A lysine on one of the target's helices stood out in this site, offering both a salt bridge and a backbone hydrogen bond at the edge of a patch of leucines and valines. The target was an ArsR family transcriptional regulator from Thermoprotei, possibly a single domain of it, and the binder was a 117-residue nanobody.

Target sequence: MSVLLTSRGRYKILKVIYDYGEVNISRIARETGLNYSYVRKYLNELKSAGIVNERIFGRAKMYSINYTSSKALLVRDLLKVLDEVES

Starting nanobody: QVQLQESGGGLVQPGGSLRLSCAASGSISSIDVEGWYRQAPGKQRELVAAILSDGNTPYADSVKGRFTISRDNAKNTVYLQMNSLKPEDTAVYYCTALSLRDIEFYWGQGTQVTVSS

Folding the sequences together gives this model.
Amino acid sequence: MSVLLTSRGRYKILKVIYDYGEVNISRIARETGLNYSYVRKYLNELKSAGIVNERIFGRAKMYSINYTSSKALLVRDLLKVLDEVES
Amino acid sequence: QVQLQESGGGLVQPGGSLRLSCAASGSISSIDVEGWYRQAPGKQRELVAAILSDGNTPYADSVKGRFTISRDNAKNTVYLQMNSLKPEDTAVYYCTALSLRDIEFYWGQGTQVTVSS
Repeated sequence: MSVLLTSRGRYKILKVIYDYGEVNISRIARETGLNYSYVRKYLNELKSAGIVNERIFGRAKMYSINYTSSKALLVRDLLKVLDEVES
Repeated sequence: QVQLQESGGGLVQPGGSLRLSCAASGSISSIDVEGWYRQAPGKQRELVAAILSDGNTPYADSVKGRFTISRDNAKNTVYLQMNSLKPEDTAVYYCTALSLRDIEFYWGQGTQVTVSS
């Protein structure tokens, strides 16, 4: 599974975004240890599904949870509970 | 598509126990997270417990030590064992499933749990 983005990998991407509040892709890749192109692909899917917002800040693209999305609020609920366990 | 069917709700006295069940059918191979939400009248929904595909089982602080989530993979069924029930546990409990790959959430219809003397 190290070649493909796993369910655990997808969770890690979301958790990094949640923990930072707003974060660029390079930081996400570094914090998760995941392949950069897989992170970029999943971020595009998350953006298209309305789970994250993308904001341009200077030369960087910044990602944050889209709290106006009902699906994103459910993801946030899961991340809150998991944060309590893992911290 | 995934279908979820809850059962096991009811009326119970404080200190009592109930076991909720959630049977899953359909395209279940893509499901990454299964869990239970609850919503009391006039309150926001609350994620109570979840079970991840890697076996991690997080709980809300309000239920830790009292509730246990488990899965029977042969039956595609998730259970919530609720012990030492309190009046504040009164709510409609919803089974949920999440595909992180497909970015899809699935919900059951809910089962009422009432804790009252």

All structures and outcomes here were computed, with a model's interface score standing in for an experiment. Numbering runs sequentially along each chain and follows no antibody scheme. Every edit was to the binder, and each mutant was made from, and compared with, the best design so far.

## Mutant 1: D32S and D54R

Binder D32, in CDR1, hydrogen-bonded to target S7, while D54, in CDR2, formed a salt bridge with target R8. Editing both was predicted to diminish binding, and the mutant had no reliable pose. An arginine facing R8 may have been repelled, but the two edits were not separated.

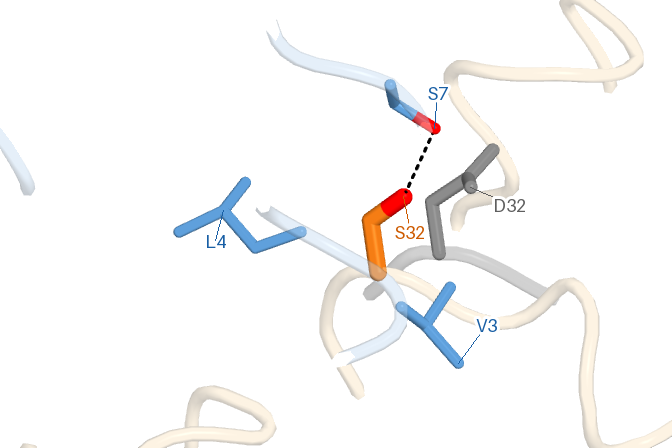
D32S near target V3, L4 and S7, with the old side chain gray, the new one orange and target residues blue. These views use one predicted model apiece and draw its polar contacts as dashes; the text counts only contacts that most of the models share.

## Mutant 2: I103M

In CDR3, I103 lay against target E45, L46, A49 and I51, its backbone hydrogen-bonded to the lysine, K71. Methionine was inferior by the score. The model could not place this binder with confidence; perhaps a long, flexible chain suited the pocket poorly.

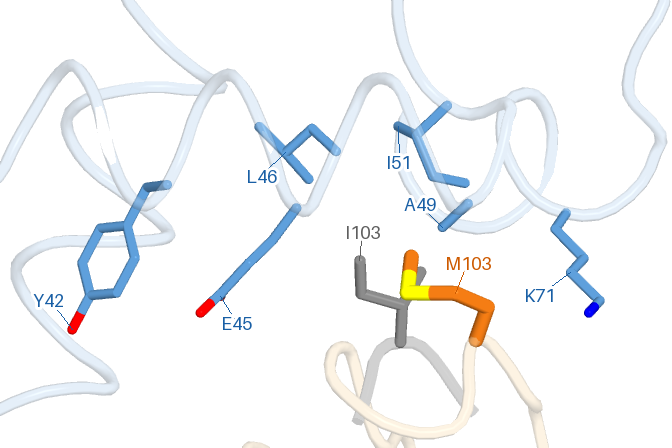
I103M among target Y42, E45, L46, A49, I51 and K71.

## Mutant 3: I103L

Leucine was next to replace I103 in the pocket beside target L46 and I51. Predicted binding was about the same, and isoleucine stayed. Leucine kept the contacts and also reached target Y42, suggesting that another branched aliphatic could do the job.

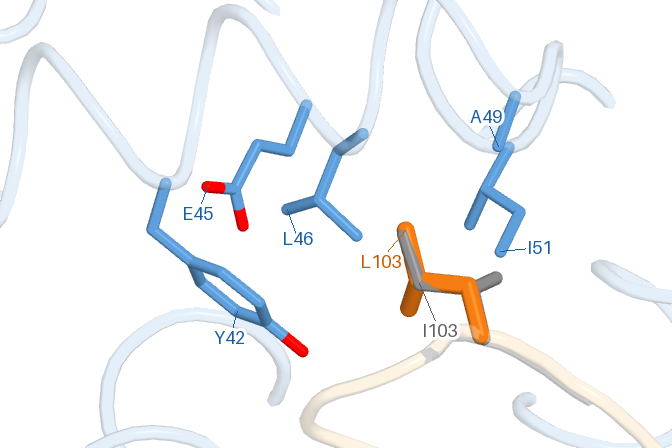
I103L with target Y42, E45, L46, A49 and I51.

## Mutant 4: D32N and L52V

These edits neutralized D32, the partner of target S7, and shortened CDR2's L52, which rested on target L82. Predicted binding was weaker. No dependable pose emerged, so contacts could not show which edit was responsible.

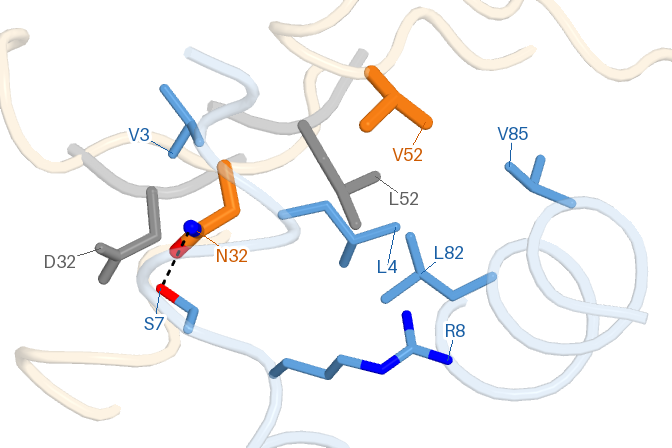
D32N and L52V near target S7, R8, L82 and V85.

## Mutant 5: D54G

This edit removed the side chain that paired with target R8. The score hardly moved, and aspartate was retained. Glycine made no lasting contact, so the salt bridge appeared dispensable.

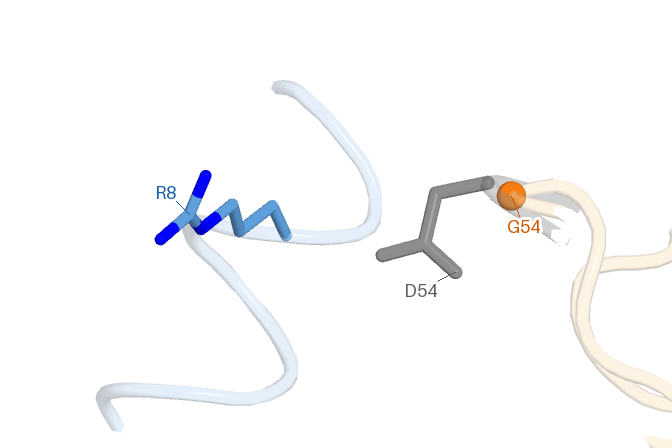
D54G opposite target R8.

## Mutant 6: I103S

Serine took the place of the isoleucine nestled against target L46, A49 and I51. The edit was predicted to diminish binding and left the pose uncertain. A small polar group probably covered this greasy pocket poorly.

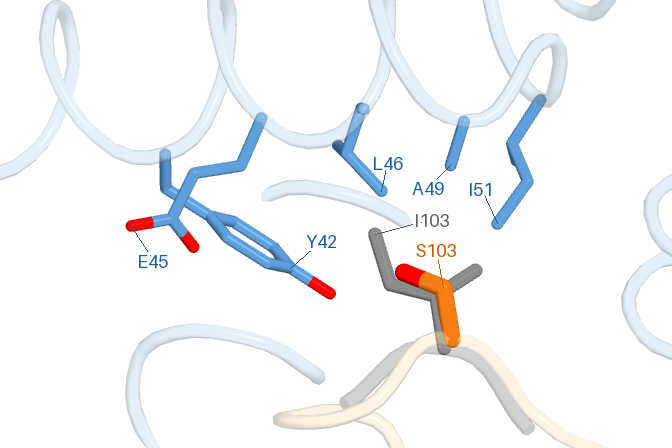
I103S facing target Y42, E45, L46, A49 and I51.

## Mutant 7: L98F

L98, in CDR3, only grazed target L78. Phenylalanine was predicted to boost binding, and this mutant became the best design so far. The ring packed against target V75 and L78, probably filling hydrophobic space that leucine had left open.

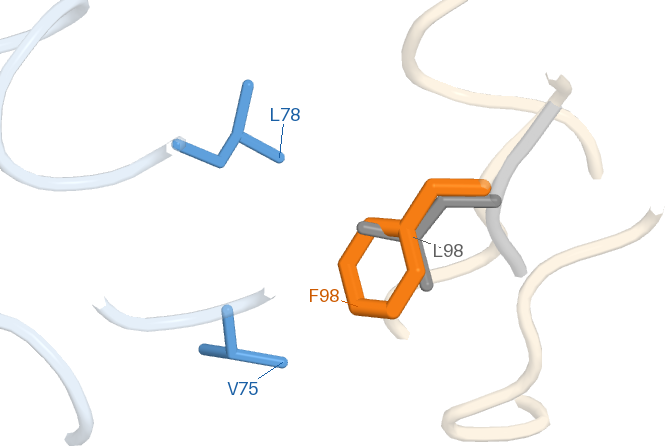
L98F beside target V75 and L78.

## Mutant 8: P58F and F105A

P58, in CDR2, touched target V81 and V85, and F105, in CDR3, covered target K71, L74 and V75. The double mutant was inferior by the score. A105 lost V75, while F58 traded V85 for target E84. Either loss of hydrophobic packing could have mattered.

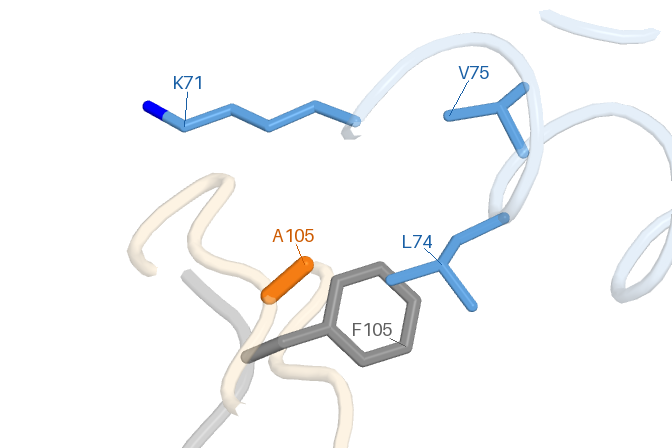
F105A with target K71, L74 and V75.

## Mutant 9: P58E

Glutamate replaced the proline lying on target V81 and V85. Predicted binding was essentially unchanged, so the edit was left behind. E58 kept both valines but approached the like-charged target E84. Binder D61 no longer sat near E84, so one repulsion may have replaced another.

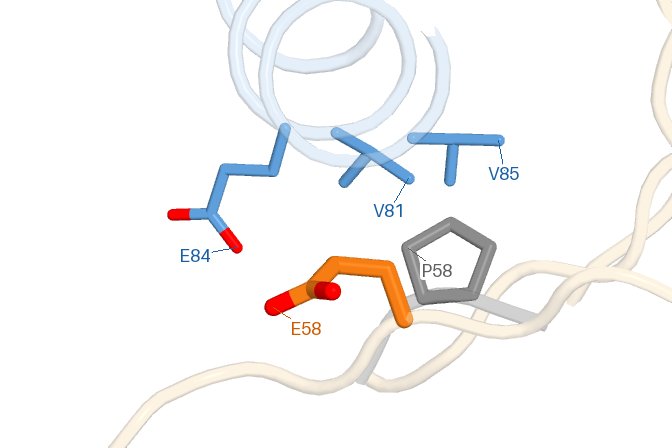
P58E near target V81, E84 and V85.

## Mutant 10: N56R

N56, in CDR2, leaned on target V85. Arginine scored about level with it and was not adopted. R56 formed a salt bridge with target E86, while binder D32 exchanged its hydrogen bond to target S7 for a salt bridge with R8. The new charge pairs brought no evident net gain.

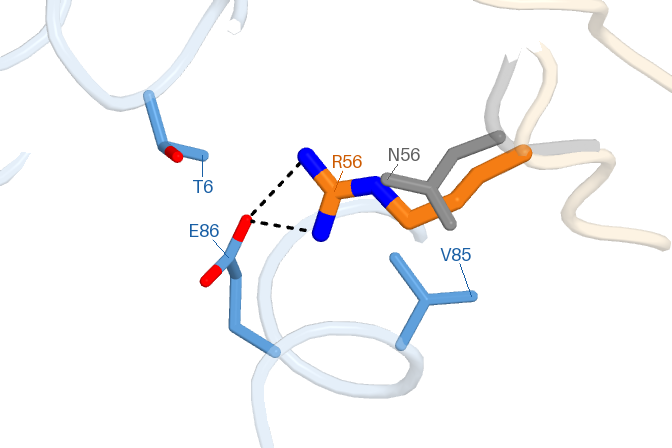
N56R near target T6, V85 and E86.

## Mutant 11: R101G and I103V

In CDR3, R101 lay along target R10, and I103 filled its pocket, now including target Y42. With both shortened, predicted binding was weaker. G101 only brushed R10, and V103 lost target Y42 and E45. Lost packing or a looser loop could explain the result.

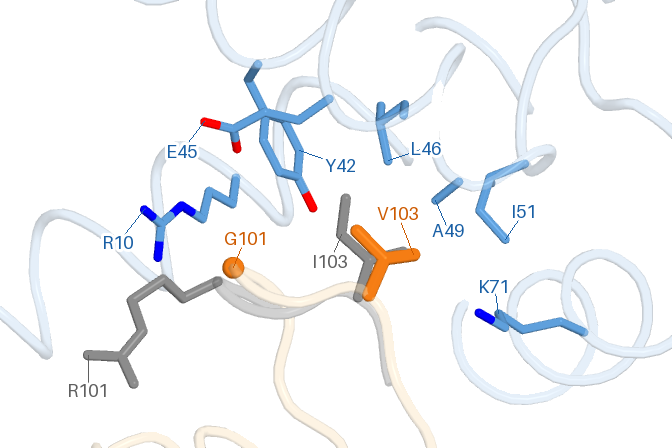
R101G and I103V with target R10, Y42, E45, L46, A49 and I51.

## Mutant 12: L52Y and N56T

L52 contacted target L82, and N56 contacted target V85. The mutant was superior by the score, and both edits were carried forward. Y52 kept L82 and hydrogen-bonded to the backbone of target L78, whereas T56 made only light contact. Tyrosine's mix of packing and polarity was a plausible cause, though neither edit was tested alone.

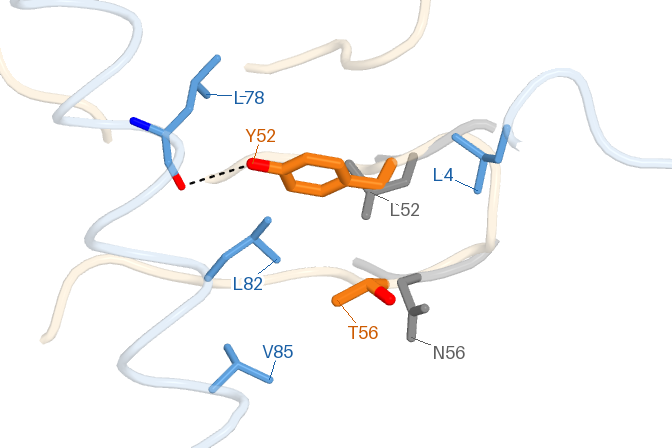
L52Y and N56T beside target L78, L82 and V85.

## Mutant 13: S29R and F105Y

S29, in CDR1, skimmed target V3, while F105 sat on target L74, V75 and L78. Predicted binding was far weaker. The pose shifted, Y105 left that patch for target D77, and R29 found no steady partner. A hydroxyl may have been unwelcome among the nonpolar residues, although S29R could have contributed.

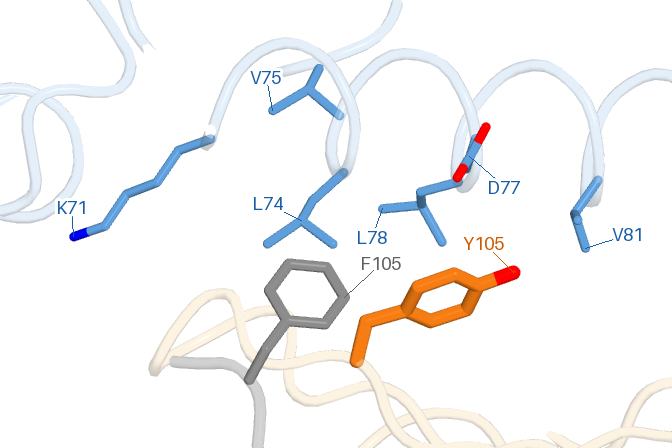
F105Y with target K71, L74, V75, D77 and L78.

## Mutant 14: P58G

P58 now rested on target V81 and L82. Glycine was predicted to boost binding greatly, giving a new best design so far. G58 itself made little contact, but binder V33 gained target L82, and framework Y37 gained packing and a hydrogen bond with target D77. Y52 lost its bond to target L78. Since glutamate had not helped here, having no side chain may have been what let the surfaces settle together.

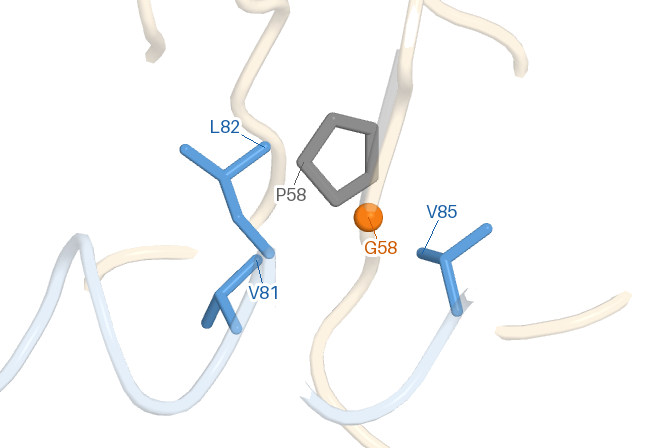
P58G near target V81, L82 and V85.

## Mutant 15: L100I and I103Y

L100, in CDR3, lay on target R10 and Y11, its backbone hydrogen-bonded to target Y42, and I103 occupied the adjacent pocket. This pair was far inferior by the score. I100 lost the backbone bond, and Y103 abandoned Y42, E45, L46 and A49, reaching target Y18 and V75 instead. The ring may have been too bulky, but its effect was not isolated.

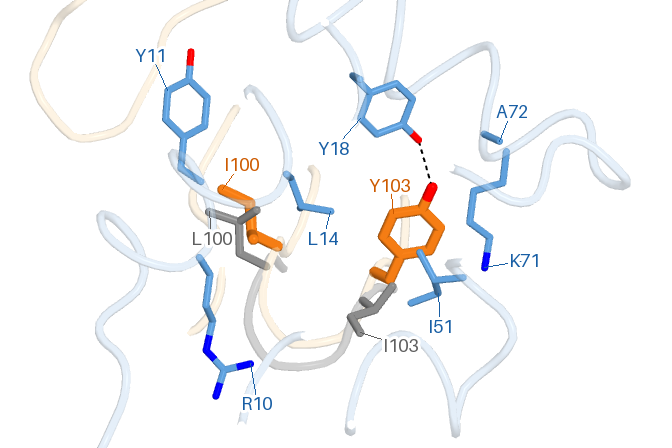
L100I and I103Y with target R10, Y11, Y18, I51 and K71.

## Mutant 16: I103V

Valine alone replaced I103, whose contacts ran from target Y42 to I51. Predicted binding held steady, and isoleucine remained. V103 lost Y42 and E45 but kept L46, A49, I51 and the K71 bond, apparently the pocket's core. This pointed to R101G as the costly edit in mutant 11, although the background differed.

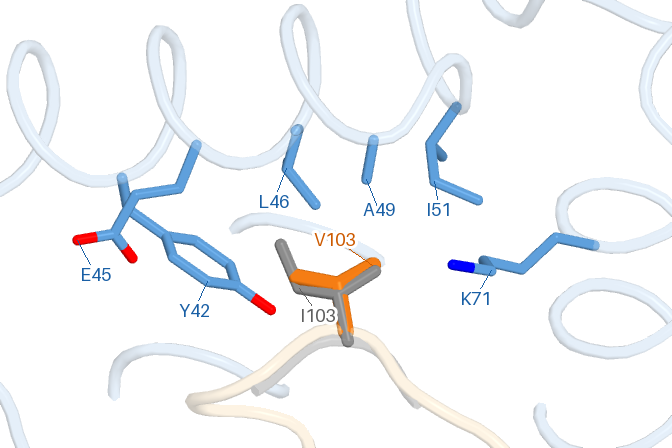
I103V among target Y42, E45, L46, A49, I51 and K71.

## Mutant 17: L100F

Phenylalanine replaced the leucine on target R10 and Y11. It was predicted to diminish binding. F100 kept the old contacts and added target L14, but binder Y52 lost a hydrogen bond to target S7. The larger ring may have disturbed the fit nearby.

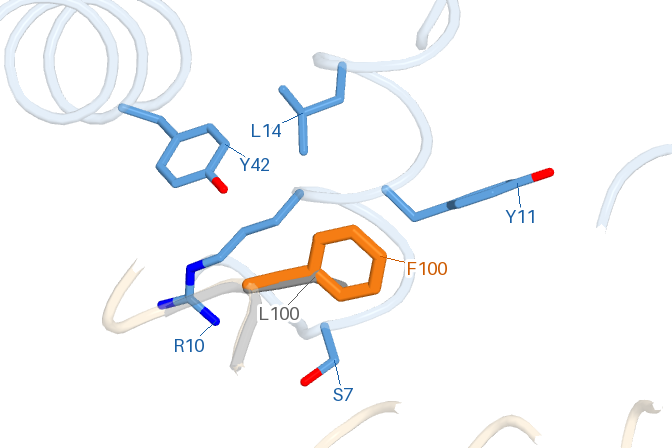
L100F with target S7, R10, Y11, L14 and Y42.

## Mutant 18: T56G and I103F

T56 packed against target V85, and I103 sat in its usual pocket. Predicted binding was much weaker after the two edits. G56 lost V85, and F103 gave up target Y42, E45 and A49 for L14 and V75. The resemblance to Y103 suggested a poor fit for rings, though T56G may have shared the cost.

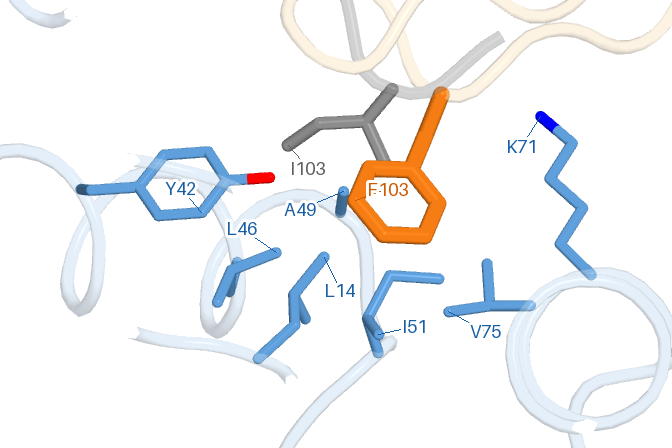
I103F with target L14, Y42, L46, A49, I51 and V75.

## The final design

The best design overall was mutant 14, carrying L52Y, N56T, P58G and L98F. It was far superior to the start by the score, with a confidently modelled interface. In that model Y52 hydrogen-bonded to target S7 and the R8 backbone and packed against target Y11 and L82.

Final nanobody: QVQLQESGGGLVQPGGSLRLSCAASGSISSIDVEGWYRQAPGKQRELVAAIYSDGTTGYADSVKGRFTISRDNAKNTVYLQMNSLKPEDTAVYYCTAFSLRDIEFYWGQGTQVTVSS

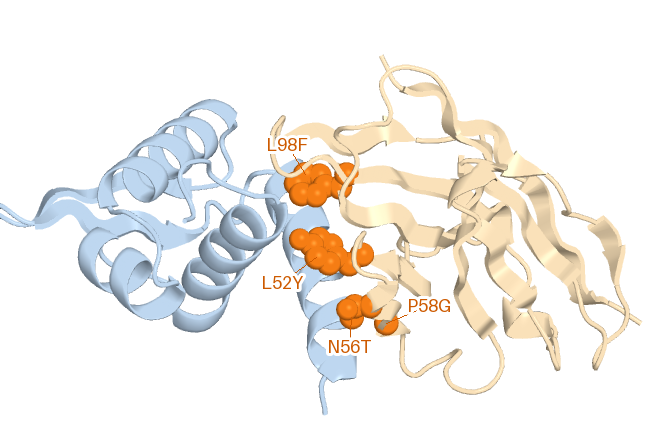
The final complex, with the target pale blue, the binder pale orange and side chains that differ from the start as orange spheres.

## What the target wanted

The predictions favored hydrophobic cover over target L74, V75, L78, V81 and L82, supplied by binder F98, F105, V33, Y37, L47 and W107. In CDR2 they favored glycine at 58 and, as a pair, Y52 and T56. The pocket at target L46, A49 and I51 preferred a branched aliphatic at binder 103, whether isoleucine, leucine or valine, with its backbone bonded to target K71. Leucine suited binder 100, against target R10 and Y11, and R101 seemed worth keeping.

The predictions argued against methionine or serine at 103 and phenylalanine at 100. Aromatics at 103 and replacements of D32 or F105 also fared poorly, though only alongside other edits. Making or removing salt bridges at the rim changed little; the clearest modelled gains came with better packing on the target's nonpolar helical face.